The target is the PB1 domain of the auxin-responsive protein IAA19 from Arabidopsis thaliana.

Target sequence: LGYVKVSMDGVPYLRKMDLGSSQGYDDLAFALDKLFGFRGIGVALKDGDNCEYVTIYEDKDGDWMLAGDVPWGMFLESCKRLRIMKRSD

Starting nanobody, numbered sequentially along the chain: QVQLQESGGGLVQAGGSLRLSCAASAALSSFRSVGWYRQAPGKERAAAAAATRAGKTFAADSVKGRFTISRDNAKNTVYLQMNSLKPEDTAVYYCAAVKHRGSDYEYWGQGTQVTVSS

Co-folded model of the target and the binder:
Amino acid sequence: LGYVKVSMDGVPYLRKMDLGSSQGYDDLAFALDKLFGFRGIGVALKDGDNCEYVTIYEDKDGDWMLAGDVPWGMFLESCKRLRIMKRSD
Amino acid sequence: QVQLQESGGGLVQAGGSLRLSCAASAALSSFRSVGWYRQAPGKERAAAAAATRAGKTFAADSVKGRFTISRDNAKNTVYLQMNSLKPEDTAVYYCAAVKHRGSDYEYWGQGTQVTVSS
Repeated sequence: LGYVKVSMDGVPYLRKMDLGSSQGYDDLAFALDKLFGFRGIGVALKDGDNCEYVTIYEDKDGDWMLAGDVPWGMFLESCKRLRIMKRSD
Repeated sequence: QVQLQESGGGLVQAGGSLRLSCAASAALSSFRSVGWYRQAPGKERAAAAAATRAGKTFAADSVKGRFTISRDNAKNTVYLQMNSLKPEDTAVYYCAAVKHRGSDYEYWGQGTQVTVSS
């Protein structure tokens, strides 16, 4: 199963998505925006400096990482769950 | 504008070791991540190892415990230490780097051949 849990700060429910159906970070960005109603999550994935949210993931070692910082293939192999986290500006 | 140049490939017997080098024309701190990809004959290019600016490293399951990525910021050089090499590690190895989060890797080297004989 390629499904991972996705949470978003301020949203009281979890979603699941199949990472294996995405062909890269562009597809992931689009899928996350669809799951949560286009809150600019795709922009945060690519340019988090100016966005209200940042997307992070927990890897197999238990470390929290910025989504998009590593090659897509390694992200697929290592991602256990995603969190769309509200920035604390 | 950024150039990456690999070296250190060659022929090695199974069980042996090699260290690949990747010289970058820009400071390594300017990249969000650097990594090594490989393409075996008849296969798609796949990630082997990567390192983030903060120093977290990753390795594909097929090489975990055998390959180690590191970097020398003073020399603008990324290394891949490959130990306990197997014939299935035979591939062209490419260095890659990205500056922008969420982008595909933007900069690629020309590749260096690694051949592991039994």

All structures and binding outcomes here are predictions from modeled interfaces, not measurements.

The His100 to Tyr mutant of the binder is predicted to keep its affinity. This CDR3 histidine has no lasting contact with the target, and tyrosine only grazes the target's Gly68, so the larger ring seems to have little to work with. The starting design remains the parent sequence.

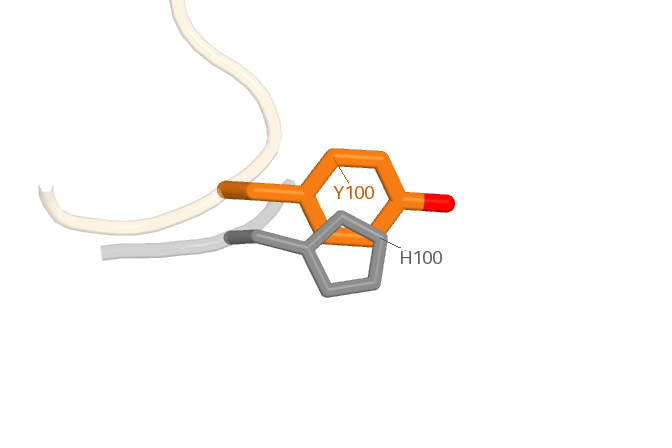
His100 to Tyr, with no target residue near enough to draw; close-ups show the old side chain in gray, the new one in orange and target residues in blue. In every panel, a dashed line is a polar contact in that particular model; a bond that most other predictions lack is treated as absent in the text.

In terms of predicted binding, Ser103 to Tyr is neither a gain nor a loss. The CDR3 serine makes no consistent contact, whereas tyrosine rests against the target's Lys46. A ring can lie along the aliphatic part of a lysine, but that brings no evident benefit here, and Ser103 stays.

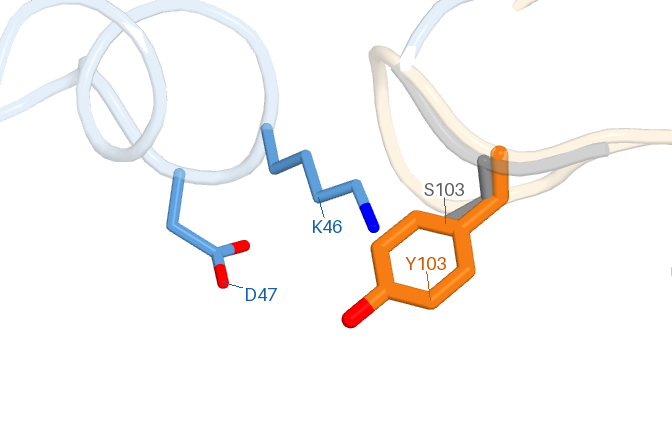
Ser103 to Tyr, with the target's Lys46 and Asp47.

Arg101 to Thr, also in CDR3, comes out neutral for modeled binding. Arginine hydrogen bonds to the backbone of the target's Ala44 and Leu45 and lies against Ala67 and Gly68. The shorter threonine just brushes Leu45 and Lys46, and the binder's Gly102 loses its backbone hydrogen bond to Gly68. These contacts appear dispensable in this pose, though the parent sequence keeps its arginine.

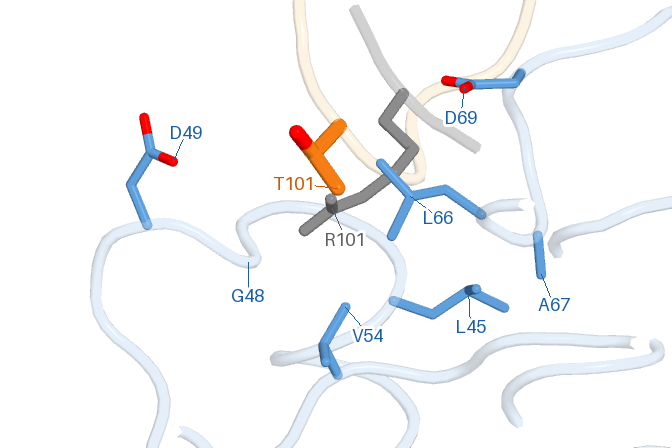
Arg101 to Thr, with target residues including Leu45, Asp49, Ala67 and Asp69.

Should the binder carry Ala59 to Ile in CDR2, its affinity is expected to rise sharply. Alanine skims the target's Met74 and Glu77, and isoleucine has no stable target contact, so the effect is probably indirect. The binder's Tyr37 shifts from the target's Pro71 to Met74, its Phe58 gains contact with Glu77, and its Lys64 forms a salt bridge with the target's Asp61. Meanwhile, binder Ala50 leaves Pro71, and binder Lys56 lets go of the target's Asp59. The branched side chain may help seat the nanobody differently. This mutant becomes the parent sequence.

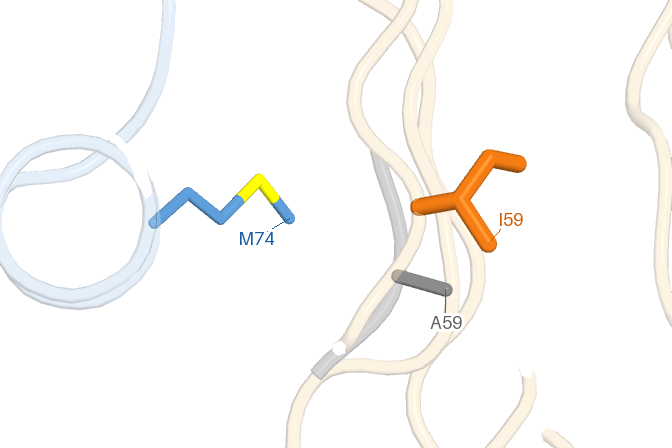
Ala59 to Ile, with the target's Met74.

With Ser103 to Tyr and Tyr105 to Phe together in CDR3, the binder is predicted to hold the target far more loosely. Position 103 trades a glancing touch on the target's Pro71 for packing against Lys46, while position 105 keeps Pro71 but loses Met74. The newly acquired contacts of the binder's Phe58 and Lys64 also disappear. This mutant alone cannot apportion the blame, and neither substitution is kept.

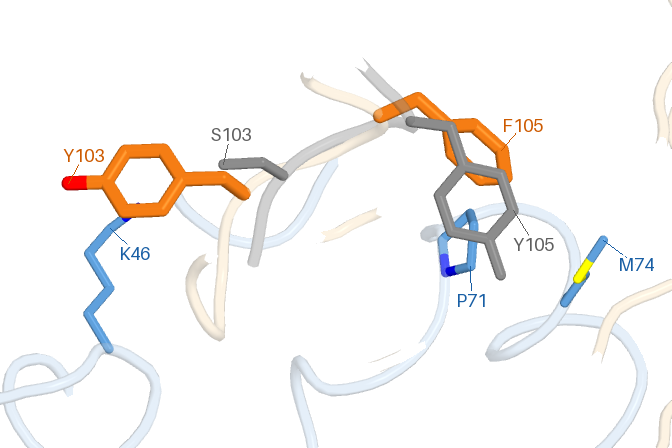
Ser103 to Tyr and Tyr105 to Phe, with the target's Lys46, Pro71 and Met74.

Ser33 to Ala in CDR1 gives a binder modeled to bind much more weakly than the parent sequence. Serine hydrogen bonds to the backbone of the target's Asp69, while alanine, lacking a hydroxyl, sits against Pro71 instead. The binder's Tyr37 also comes off Met74. That small polar anchor likely helps position the surrounding interface, and it is retained.

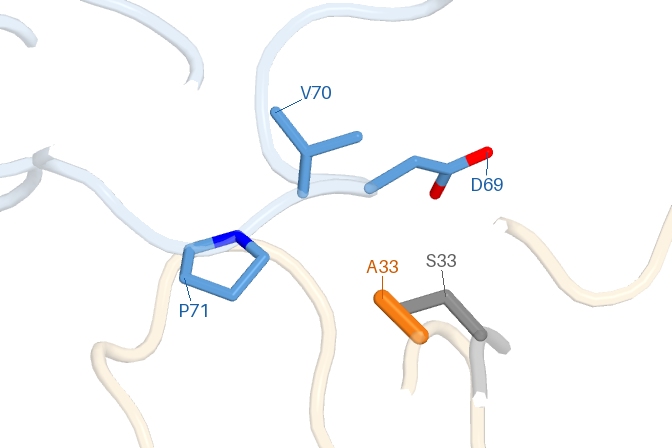
Ser33 to Ala, with the target's Asp69, Val70 and Pro71.

The Ser103 to Tyr mutant, now made alone on the Ile59 parent sequence, loses a great deal of predicted affinity. Serine lightly touches the target's Pro71, and tyrosine only skims Tyr25 and Lys46. The binder's Tyr37 and Tyr105 both leave Met74, and its Lys64 salt bridge breaks. Since the same substitution is harmless in the starting design, its cost seems to depend on the pose that comes with Ile59.

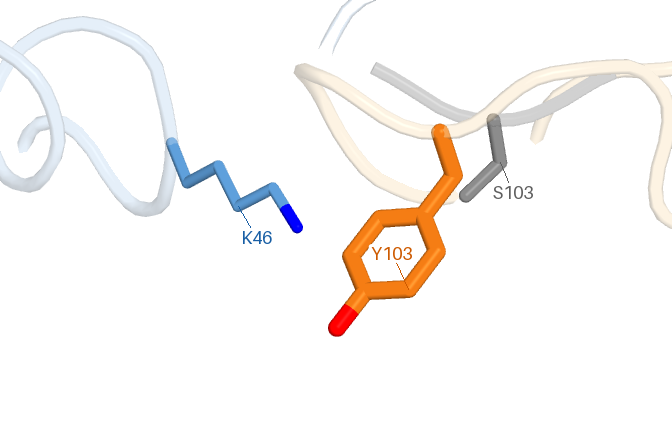
Ser103 to Tyr, with the target's Lys46.

For computed binding, combining Ser33 to Ala with Ser103 to Tyr is a large step backward. Ala33 again swaps the hydrogen bond to the target's Asp69 for contact with Pro71, and Tyr103 merely brushes Tyr25, Lys46 and Pro71. The binder's Tyr37 and Ala47 lose Met74. Its Lys56 gains salt bridges to the target's Asp59, Asp61 and Asp63, but these evidently do not compensate. Both serines stay.

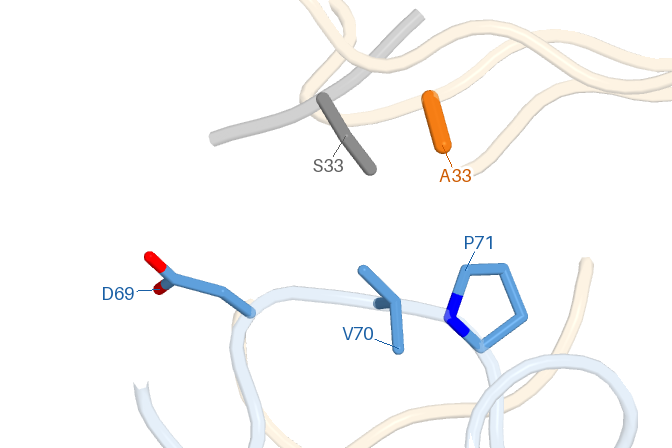
Ser33 to Ala in the double mutant, with the target's Asp69, Val70 and Pro71.

Ser103 to Ile is predicted to be strongly destabilizing for binding. Serine's light touch on the target's Pro71 goes, and isoleucine finds no regular partner. The binder's Tyr37 slips from Met74 back to Pro71, and its Phe58 loses Glu77. Together with the tyrosine results, this suggests that the current pose accommodates bulk poorly at position 103.

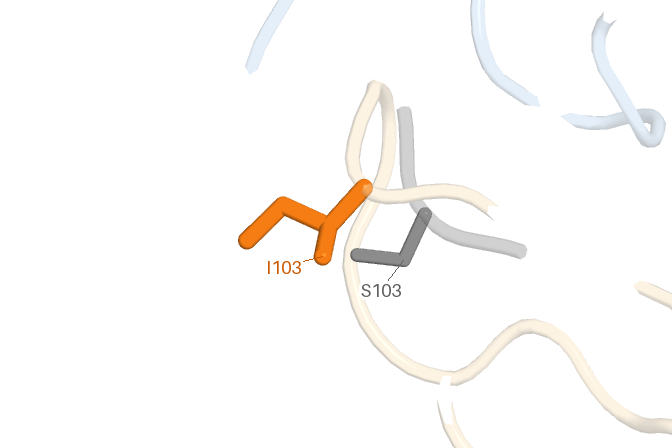
Ser103 to Ile, with no target residue near enough to draw.

If the binder takes Ala50 to Phe in CDR2, its affinity is expected to fall. Alanine contacts the target's Met74, and phenylalanine reaches Pro71 as well, a reasonable hydrophobic match. However, the binder's Tyr37 moves off Met74, its Phe58 loses Glu77, and its Lys64 salt bridge opens. The local gain may not cover those losses, and the parent sequence is unchanged.

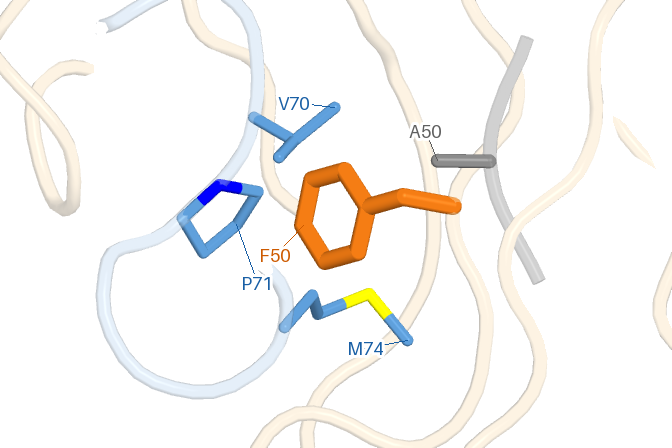
Ala50 to Phe, with the target's Val70, Pro71 and Met74.

With His100 to Tyr plus Ser103 to Tyr, the modeled grip on the target is much looser. Position 100 exchanges a faint contact with the target's Gly68 for one with Asp47, and position 103 exchanges Pro71 for an equally faint one with Lys46. The binder's Tyr105 loses Pro71, and its Lys64 salt bridge is gone. Tyr103 alone is already costly, so Tyr100 need not be responsible, but it offers no rescue. Both are dropped.

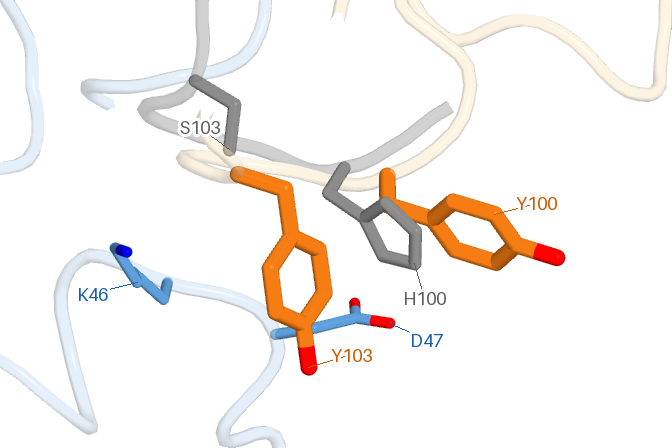
His100 to Tyr and Ser103 to Tyr, with the target's Lys46 and Asp47 and the old binder overlaid on the new pose.

Phe58 to Ala paired with Tyr105 to Phe is computed to bind about as strongly as the parent sequence. The CDR2 phenylalanine covers the target's helical residues Met74, Glu77 and Ser78, whereas alanine contacts Val70 and Met74. Phe105 keeps Pro71 but not Met74. The binder's Tyr37 and Ala47 pick up Pro71, and its Arg32 pairs with the target's Asp49, which may offset the missing ring. The substitutions' separate effects are unknown, and neither is carried forward.

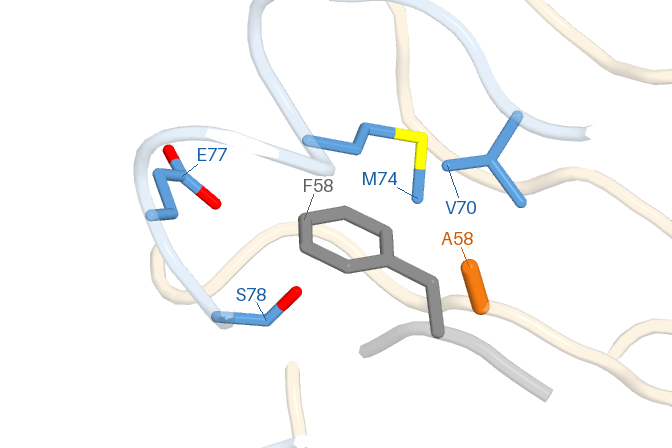
Phe58 to Ala in the double mutant, with the target's Val70, Met74, Glu77 and Ser78.

The Arg32 to Tyr mutant in CDR1 suffers a large drop in predicted affinity. Arginine forms a salt bridge with the target's Asp69. Tyrosine still hydrogen bonds to that residue and lies against it, but supplies no charge. The binder's Ser33 also loses its hydrogen bond, and its Tyr37 and Ala50 lose Met74. A positive side chain seems better suited to this acidic loop, so Arg32 stays.

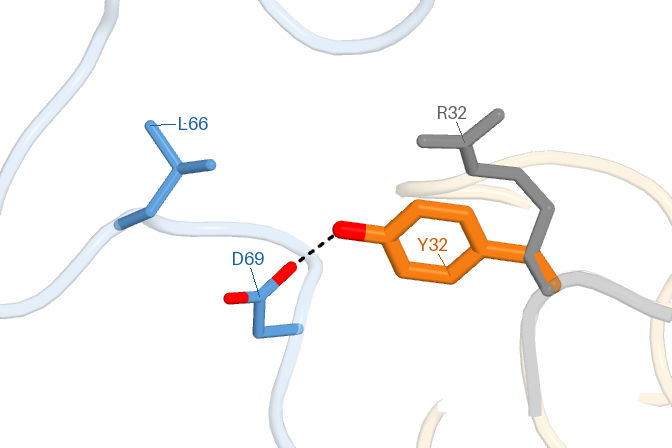
Arg32 to Tyr, with the target's Leu66 and Asp69 and the old binder overlaid on the new pose.

In terms of predicted binding, Ala50 to Trp is an improvement. Where alanine reaches only the target's Met74, the indole spans Val70, Pro71 and Met74. The binder's Tyr37 loses Met74 and its Phe58 loses Glu77 and Ser78, while its Lys56 gains salt bridges to the target's Asp59 and Asp61. Phenylalanine causes similar losses without reaching Val70, so tryptophan's broader coverage may be what tips the balance. Trp50 joins Ile59 in the parent sequence.

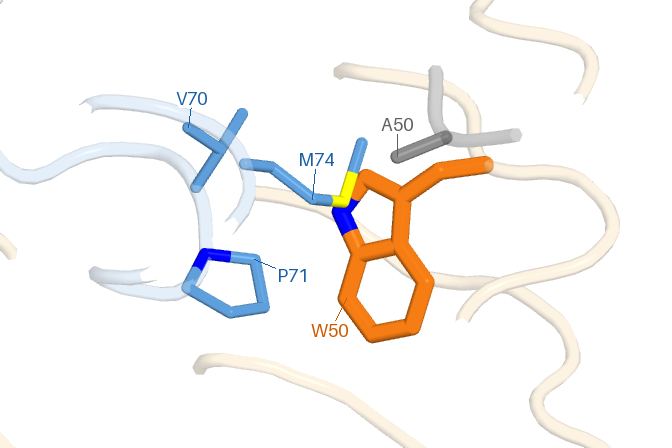
Ala50 to Trp, with the target's Val70, Pro71 and Met74.

Trp50 to Ala together with Val98 to Gly in CDR3 is modeled as stabilizing for binding. Both side chains had rested on the target's Val70 and Pro71; now Ala50 touches only Met74, and Gly98 has no persistent contact. The binder's Tyr37 regains Met74 and its Phe58 regains Glu77 and Ser78, while the Lys56 salt bridges to the target's Asp59 and Asp61 go.

This mutant differs from the earlier Ile59 parent sequence only by Gly98, which points to glycine as the useful change. It may give CDR3 room or flexibility to settle, though the contacts do not establish that. The parent sequence now carries Ile59 and Gly98, with alanine back at 50.

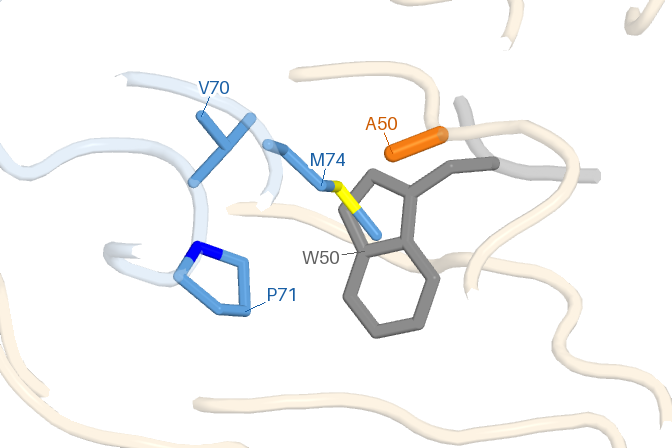
Trp50 to Ala in the double mutant, with the target's Val70, Pro71 and Met74.

Should the binder carry Gly102 to Tyr, its affinity is expected to hold steady. The backbone hydrogen bond to the target's Gly68 survives, and tyrosine adds packing against Tyr25, Leu45, Lys46, Ala67 and Gly68, plus hydrogen bonds to the backbone of Leu45 and Ala67. The binder's Arg101, however, loses its salt bridge to the target's Asp49. The changes may cancel, and Gly102 stays.

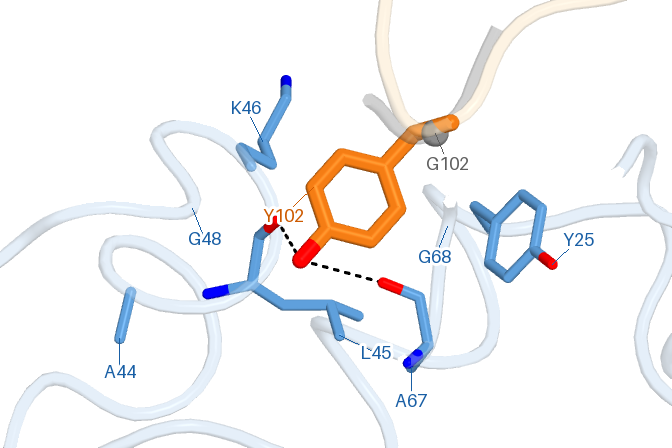
Gly102 to Tyr, with target residues including Tyr25, Leu45, Lys46, Ala67 and Gly68.

With Phe58 to Asn, the binder is predicted to attach far more loosely. A ring covering the target's Met74, Glu77 and Ser78 gives way to an amide that hydrogen bonds to Ser78, and the binder's Tyr105 loses Met74. The polar contact appears to be a poor substitute for that packing, so phenylalanine is retained.

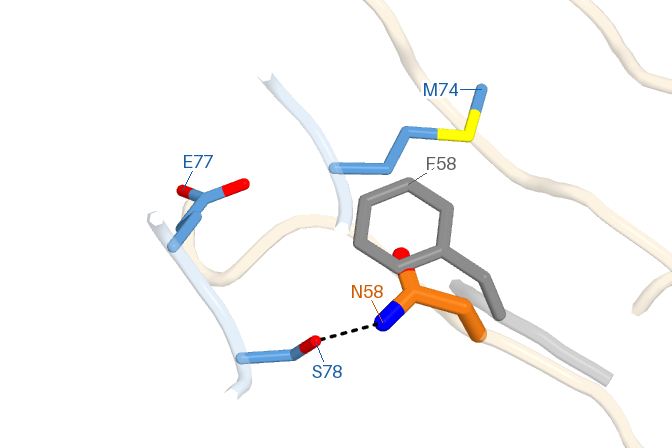
Phe58 to Asn, with the target's Met74, Glu77 and Ser78.

Phe58 to Ile yields much weaker computed binding than the parent sequence. Isoleucine keeps the target's Met74 but contacts Met65 and Val70 in place of Glu77 and Ser78, and the binder's Tyr105 again loses Met74. Hydrophobicity alone seems insufficient. The contacts do not explain why alanine is tolerated here, although that mutant also has Phe105 and a different parent sequence. Phe58 stays.

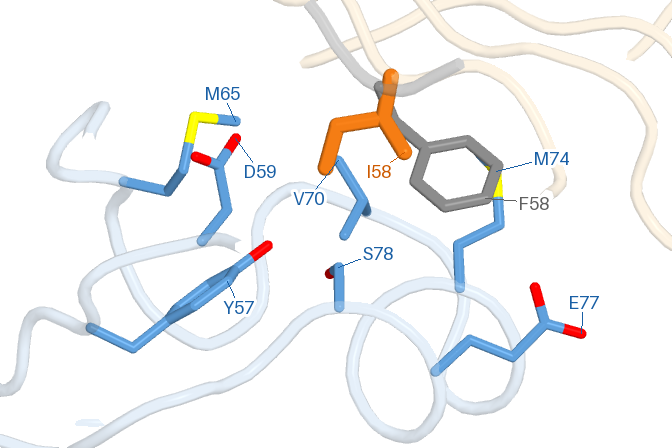
Phe58 to Ile, with target residues including Met65, Val70, Met74, Glu77 and Ser78.

The best design overall carries Ala59 to Ile and Val98 to Gly. It is predicted to bind far better than the start, with a confidently modeled interface.

Final sequence: QVQLQESGGGLVQAGGSLRLSCAASAALSSFRSVGWYRQAPGKERAAAAAATRAGKTFIADSVKGRFTISRDNAKNTVYLQMNSLKPEDTAVYYCAAGKHRGSDYEYWGQGTQVTVSS

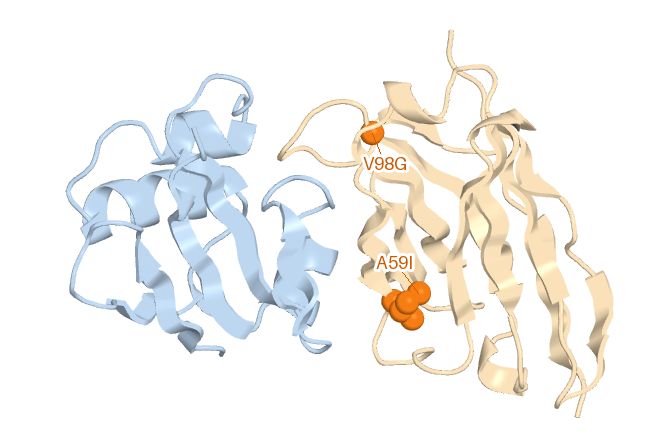
The whole final complex, with the target in pale blue, the binder in pale orange and side chains that differ from the start as orange spheres.

The predictions favor a nonpolar cradle around the target's Met74, formed by the binder's Tyr37, Ala47, Ala50, Phe58 and Tyr105, with Phe58 extending along the helix to Glu77 and Ser78. Around it they favor a positive Arg32 near the acidic Asp49 and Asp69, and a small hydroxyl at 33 for the Asp69 backbone. In the final model, binder Lys64 also pairs with target Asp61, and binder Asp61 with target Lys60. Isoleucine at 59 and glycine at 98 appear to help indirectly, since neither holds a steady target contact.

The predictions argue against tyrosine at 32, alanine at 33, asparagine or isoleucine at 58, and bulky residues at 103 once Ile59 is present. At 50, tryptophan helps alongside Val98 and phenylalanine hurts, but alanine paired with Gly98 does best. Extra contacts from Tyr102 bring no predicted gain, and added Lys56 salt bridges appear in both better and worse mutants, so judge a substitution by what it does to the whole interface.